# Nanobody variants against a gammaproteobacterial inosine monophosphate dehydrogenase

The target is a protein annotated as inosine monophosphate dehydrogenase, from Gammaproteobacteria, or possibly one domain of it.

Target sequence: MRSLKIADHLVTNPITISFNATIGEAARTIIKNKVSGVIVIDEENIVRGMLSELDCLKSMLAEVYNEGEVGKAPVTAEMTSPVTSNGPDEDIISVAQNMLDQKQRRRPVIIEEGHLLGQITCRQLLSAIMAFGSK

Starting nanobody, numbered sequentially rather than by an antibody scheme: QVQLVESGGGMVQPGGSLRLSCAASGFSIGSGASSWVRRAPGKGPEWVSTISGRSGRTSYAESVEGRFTISRDNAKNTLYLQMNSLKPEDTALYYCAKLHKLPDNVSRLYWGQGTQVTVSS

Co-folded model of the target and the binder:
């Protein structure tokens, strides 16, 4: 089926991290699961932010240079918040263009009140767009 | 293995009631938030209700508040949605969703396959 809606092209079971976690826990999660970032979520399944492997690396390198305790910073201190996110009914072409303009490779997909539905990535968008003209 | 299986859907007249169940296996339903989400024909997903894992606090979308009640039974490892005063607009495929808690402050979101609710005369 050829659908233009985000809801039909998303990753529905992303790995997430608690907003109570540390950068070390997030980095370990990123490494273990071979992902480039994690969605930060609270106890109510509400998206609180986004944390990339680069965010983790930046935080940990700063602690190395400052001789601090590496990986002890809270994720809330380093995460992107408010997070750029999309709704399930948004058009994939418009979202793809905006992600290119913002140089983003992934975003949370939420419904109203911030409840997490899943994640959209450039790979999912590529797959969806290729299906428009393919056999 | 983590699995969520919804049941209890069916056809009902406007004003009727249904109770949906979501049986969990491979993890405790009381650990982490559990939610109901619905998808009406031709529409995108709509959040319905959430029960928090620790406190048991409940919340509802405005469109269902006062008519629907989310609950869980930890002994049966099952999430419920009691739906009263049903309207044709409540016709949808109803999914349960669960944050499965993992070590080190990690969670993974899981979904059931859905159960159909049809409200029509």
């Amino acid at each position: 089926m050829r659908s233009l809606k985000i809801a039909d092209h998303l990753v529905t079971n992303p790995i997430t991290i608690s907003f109570n976690a540390t950068i070390g826990e997030a980095a370990r999660t990123i490494i273990k699961n071979k992902v480039s970032g994690v969605i930060v979520i609270d106890e109510e399944n509400i998206v609180r932010g986004m944390l990339s492997e680069l965010d983790c690396l930046k935080s940990m390198l700063a602690e190395v240079y400052n001789e601090g305790e590496v990986g002890k910073a809270p994720v809330t201190a380093e995460m992107t918040s408010p997070v750029t996110s999309n709704g399930p009914d948004e058009d994939i072409i418009s979202v793809a263009q905006n992600m290119l303009d913002q140089k983003q490779r992934r975003r949370p997909v939420i419904i109203e009140e911030g409840h997490l539905l899943g994640q959209i990535t450039c790979r999912q968008l590529l797959s969806a767009i290729m299906a428009f003209g393919s056999k | 293995q983590v699995q969520l299986v919804e049941s209890g859907g069916g056809m009902v007249q406007p004003g009727g009631s249904l109770r949906l169940s979501c049986a969990a296996s491979g993890f405790s339903i009381g650990s982490g938030a559990s939610s109901w989400v619905r998808r009406a024909p031709g529409k995108g997903p709509e959040w319905v209700s959430t029960i928090s894992g620790r406190s048991g606090r409940t919340s509802y979308a405005e469109s269902v508040e006062g008519r629907f009640t989310i609950s869980r039974d930890n002994a049966k490892n099952t999430l419920y949605l009691q739906m009263n005063s049903l309207k044709p607009e409540d016709t949808a495929l109803y999914y349960c969703a669960k944050l499965h808690k993992l070590p080190d402050n990690v969670s993974r979101l899981y979904w059931g396959q859905g159960t159909q609710v049809t409200v029509s005369s």

All structures and outcomes here come from computational prediction, not from experiment.

1. D104E and S107F, both in CDR3, are together predicted to strengthen binding. D104 sits near the like charge of target E25, whereas the longer E104 packs against target E25 and R28 and forms a salt bridge with the arginine. F107 keeps the serine's backbone hydrogen bonding to target T16 and adds packing against target S18, I41 and E43. Either mutation could account for the gain, and both enter the working design, the best variant so far.

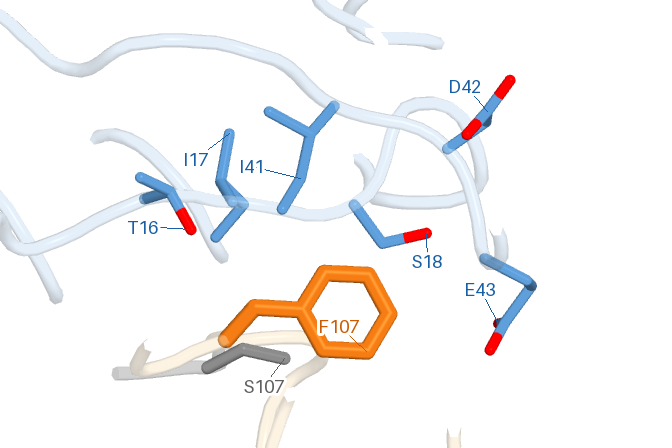
S107F beside target T16, S18, I41 and E43, with the old side chain in gray, the new one in orange and target residues in blue. The close-ups each come from a single predicted structure, whose polar contacts are dashed; the description keeps to bonds found in a majority of the models.

2. S52Y, in CDR2, is predicted to weaken binding greatly. The small serine only grazes target E44, and with tyrosine the nanobody has no reliable placement on the target. The ring may be too large for this spot, though there are no new contacts to confirm it. S52 stays.

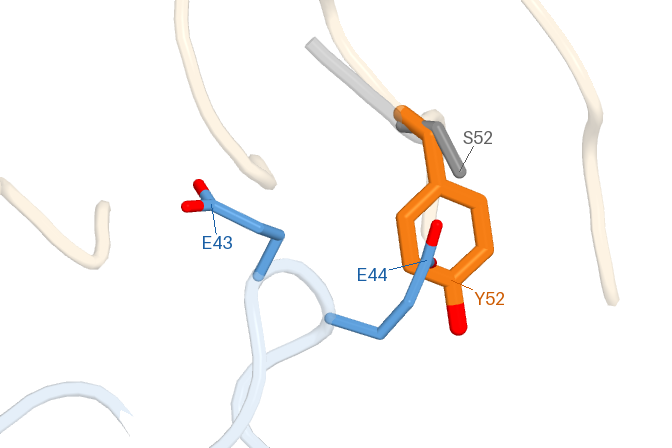
S52Y laid onto the earlier design's pose, near target E43 and E44.

3. S31D in CDR1 and R57N in CDR2 strengthen predicted binding. Position 31 has no lasting contact before or after, and N57 gives up the arginine's faint contact with target E44. Binder E104 also stops packing against target E25. These contacts do not explain the gain. Both mutations are carried forward.

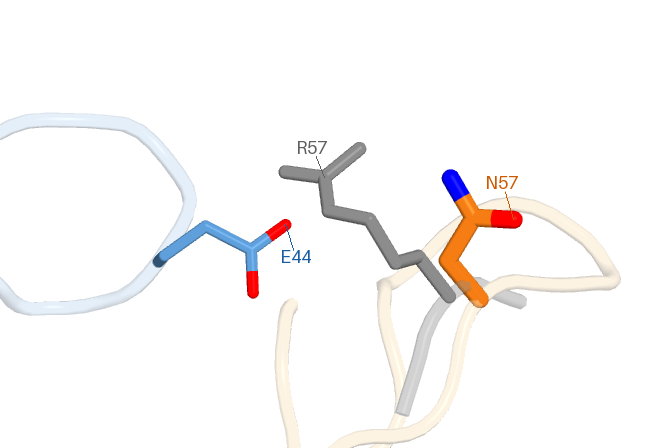
R57N and target E44.

4. With K101L and L109I in CDR3, predicted binding is about the same. Neither residue at 101 engages the target steadily. L109 only brushes target T12 to P14, N45, L116 and L117 in the working design, while I109 makes a backbone hydrogen bond to target N13. That bond comes with no clear benefit, and neither mutation is kept.

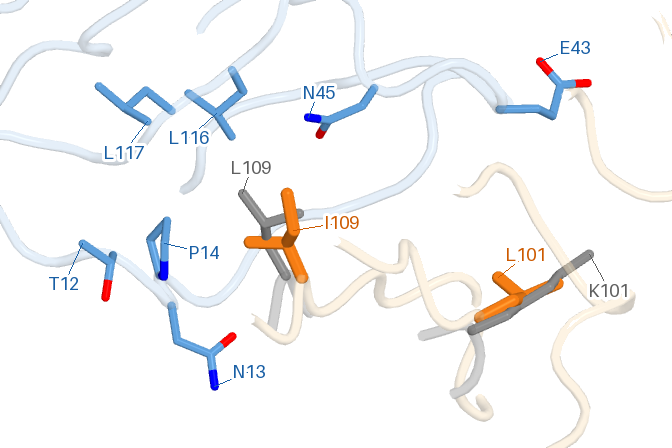
L109I and K101L, with target T12 to P14, E43, N45, L116 and L117.

5. L109P also leaves predicted binding essentially unchanged. The proline ring rests against target N13 and P14 in place of the leucine's loose contacts, and binder E104 regains its packing against target E25. Position 109 appears to accept quite different shapes. The working design retains leucine.

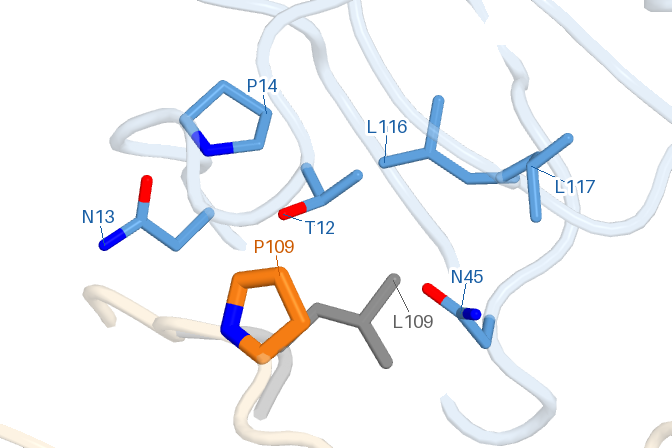
L109P among target N13, P14, L116 and L117.

6. The CDR3 pair L99I and F107K is predicted to weaken binding sharply. In the working design, L99 lies against target I41 and N45, and F107 against target S18, I41 and E43. The variant cannot be placed with confidence, so its contacts are unknown. Reshaping one hydrophobic neighbor of target I41 while putting a charge on the other may disrupt that patch. Both mutations are dropped.

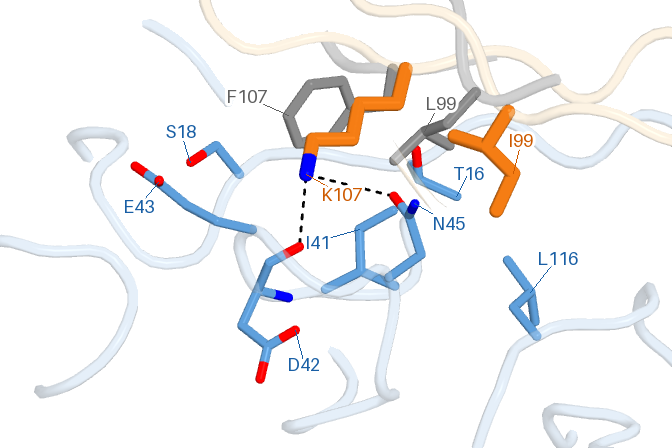
F107K and L99I, with target T16, S18, I41, E43 and N45.

7. P103E, in CDR3, is predicted to strengthen binding greatly. Proline makes no stable contact, but glutamate forms a salt bridge with target K32. Other contacts shift too: binder T50 packs against target E44, binder R108 against target N13, and the backbone of binder L109 hydrogen-bonds to that of target P14. The salt bridges from binder R39 to target D8 and binder E104 to target R28 disappear, as does the packing of binder V106 against target T29. The gain plausibly reflects both the new charge pair and a loop free to settle differently without proline. E103 joins the working design.

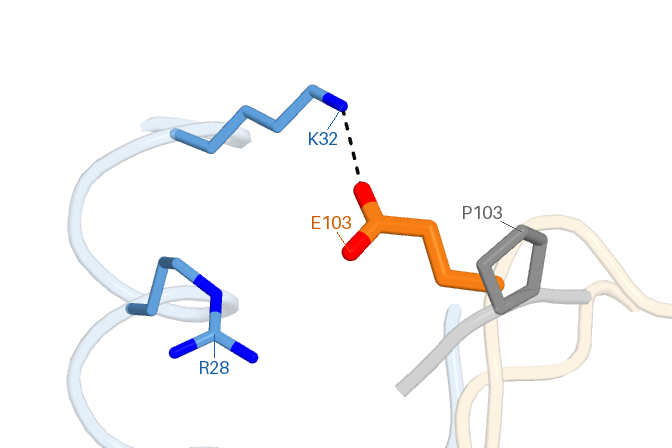
P103E with target R28 and K32.

8. N105I, in CDR3, greatly weakens predicted binding. N105 pairs its backbone with target S18, packs against target S18, A21 and E25, and hydrogen-bonds to that glutamate. Isoleucine keeps the pairing and packing and also reaches target I17, while binder V106 regains contact with target T29. Its side chain cannot hydrogen-bond to target E25, however, which suggests that this polar contact is worth more than the added packing. N105 stays.

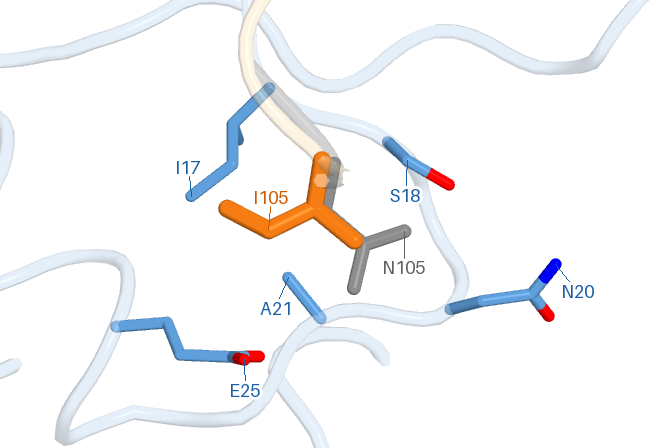
N105I beside target I17, S18, A21 and E25.

9. F107Y makes little difference to predicted binding. In the current working design, the steady contacts of position 107 are backbone hydrogen bonds to target T16, and tyrosine preserves them. Its added hydroxyl finds no consistent partner on the target. Phenylalanine is retained.

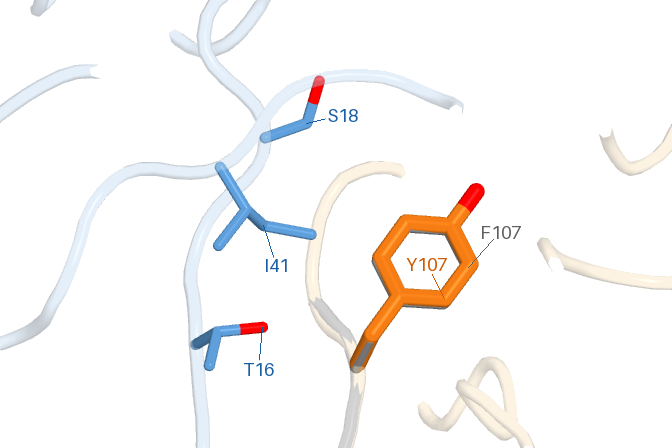
F107Y with target T16, S18 and I41.

10. Combining A33N in CDR1 with F107T is predicted to weaken binding by a wide margin. A33 packs against target E44, whereas N33 only skims target E44 and N45. T107 still hydrogen-bonds to target T16. Binder T50 and L99 lose their packing against target E44 and I41 respectively, and binder W47 loses a backbone hydrogen bond to target E112. New contacts from the binder's framework to target A7, D8 and E113 do not compensate. The fit around target I41 and E44 seems disturbed, but either mutation could be responsible, and neither is kept.

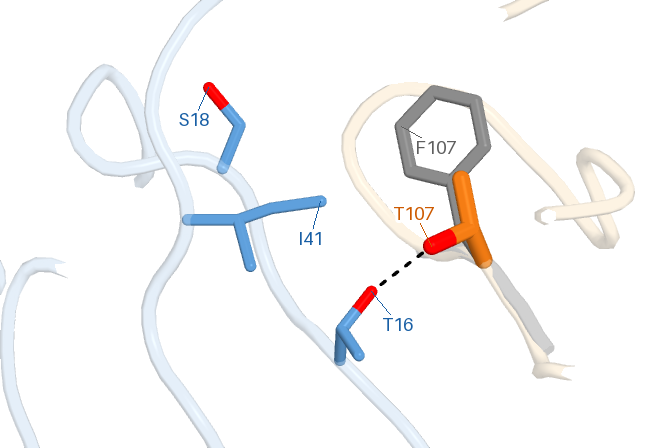
F107T with target T16, S18 and I41.

11. Predicted binding holds roughly level with L109S. Serine keeps the backbone hydrogen bond to target P14 but gives up the leucine's packing against target P14, L116 and L117. Taken with the isoleucine and proline designs, this suggests that the side chain at 109 contributes little. The working design is unchanged.

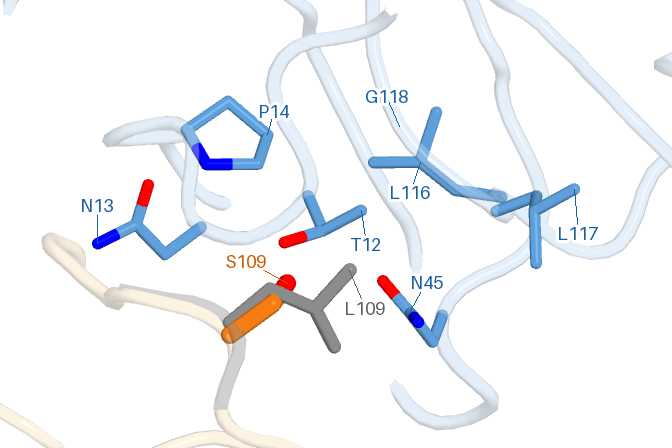
L109S near target T12 to P14 and L116 to G118.

12. L99I on its own is predicted to weaken binding. Both isomers pack against target I41 and N45, so the contact partners do not explain the loss. Isoleucine branches closer to the backbone and may fit the space less well. The larger loss in design 6 hints that F107K adds a cost, although that design has a different parent. L99 stays.

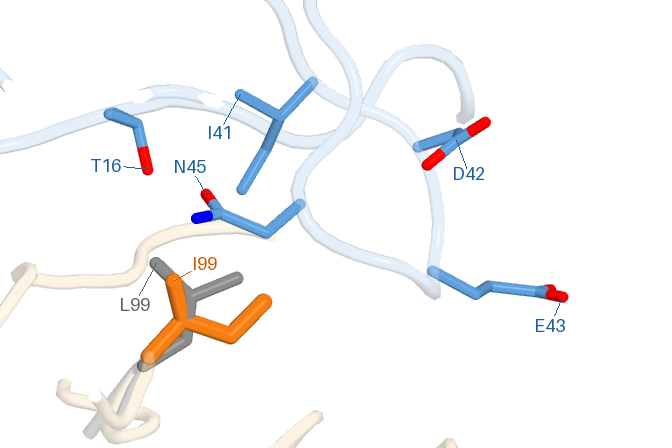
L99I beside target T16, I41 and N45.

13. L99T together with N105S weakens predicted binding. The smaller, more polar T99 still touches target N45 but no longer packs against target I41. S105 keeps the backbone bond to target S18 and the packing against target A21, but loses the asparagine's other packing and its hydrogen bond to target E25. Elsewhere, binder V106 gains contact with target T29 and binder W47 loses its bond to target E112. Either mutation could contribute, and both are left out.

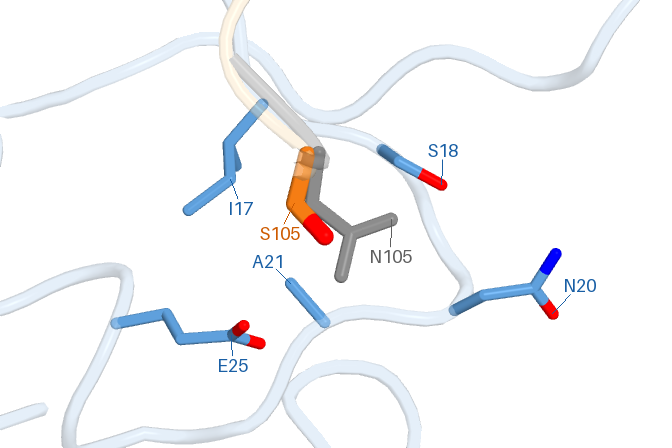
N105S with target S18, A21 and E25.

14. S59R in CDR2 and R108P in CDR3 are predicted to weaken binding severely. S59 has only marginal contact with target E44, while R108 packs against target N13 and I15 and hydrogen-bonds to the backbone of the former. The variant yields no trustworthy bound arrangement. Proline removes the long side chain and may distort the stretch of CDR3 that pairs with the target, but the bulky R59 could also interfere. Neither is adopted.

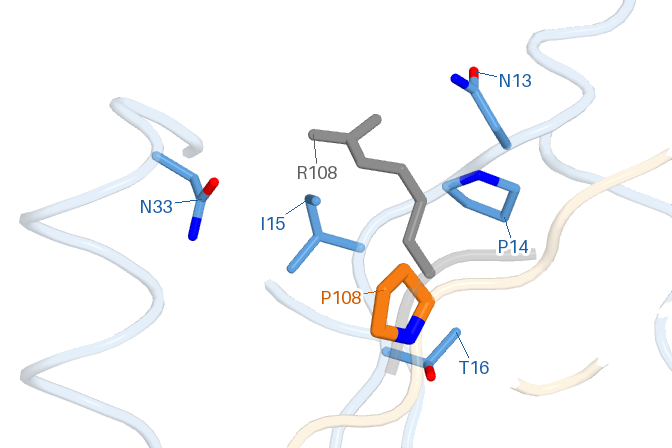
R108P alongside target N13 to T16 and N33.

15. S28T in CDR1, combined with F107Y, has no appreciable effect on predicted binding. Position 28 makes no persistent contact as serine or threonine, and Y107 again preserves the backbone hydrogen bonding to target T16. The working design stays as it is.

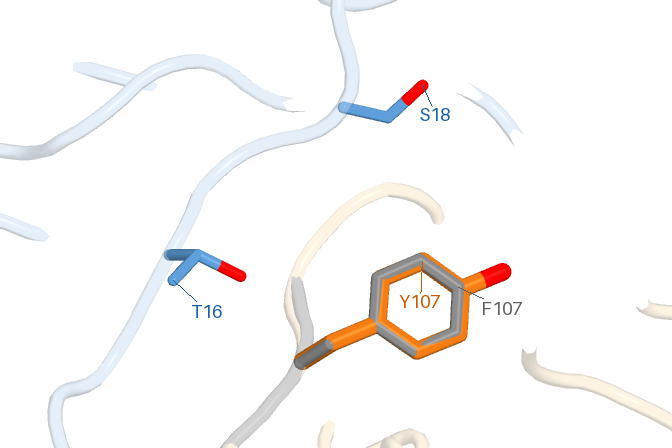
F107Y next to target T16 and S18.

The best design overall is design 7, which carries S31D, R57N, P103E, D104E and S107F. It is predicted to bind far more strongly than the starting nanobody, and its interface is modelled with confidence.

Final sequence: QVQLVESGGGMVQPGGSLRLSCAASGFSIGDGASSWVRRAPGKGPEWVSTISGRSGNTSYAESVEGRFTISRDNAKNTLYLQMNSLKPEDTALYYCAKLHKLEENVFRLYWGQGTQVTVSS

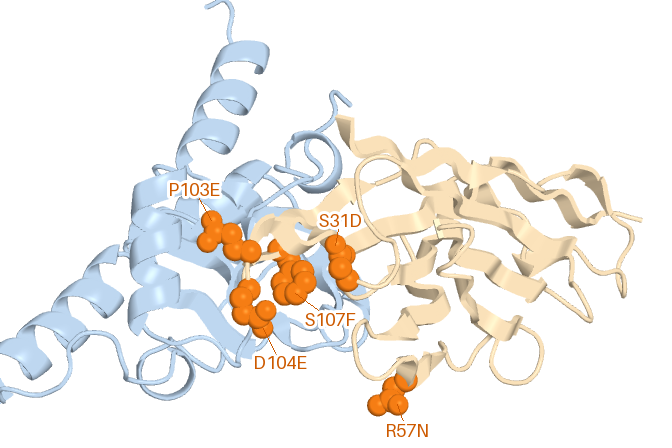
The final complex, with the target in pale blue, the binder in pale orange and side chains that differ from the start as orange spheres.

The predictions favor a CDR3 that runs along target residues 13 to 18, with the backbones of binder positions 105, 107 and 109 hydrogen-bonded to target S18, T16 and P14 respectively. The clearest side-chain preferences are glutamate at binder 103 opposite target K32, asparagine at binder 105 to hydrogen-bond with target E25, and leucine at binder 99 against target I41 and N45. Phenylalanine and tyrosine serve about equally at binder 107, and binder 109 tolerates varied side chains. The framework supplies further hydrophobic contact, untested by mutation here: binder V37 and W47 meet target I111, and binder P45 and W111 meet target L117.

The predictions disfavor isoleucine at binder 99 or 105 and tyrosine at binder 52. On the less direct evidence of paired mutations, they also favor keeping the binder's R108, an aromatic ring rather than lysine or threonine at 107, and small residues at 33 and 59 near target E44.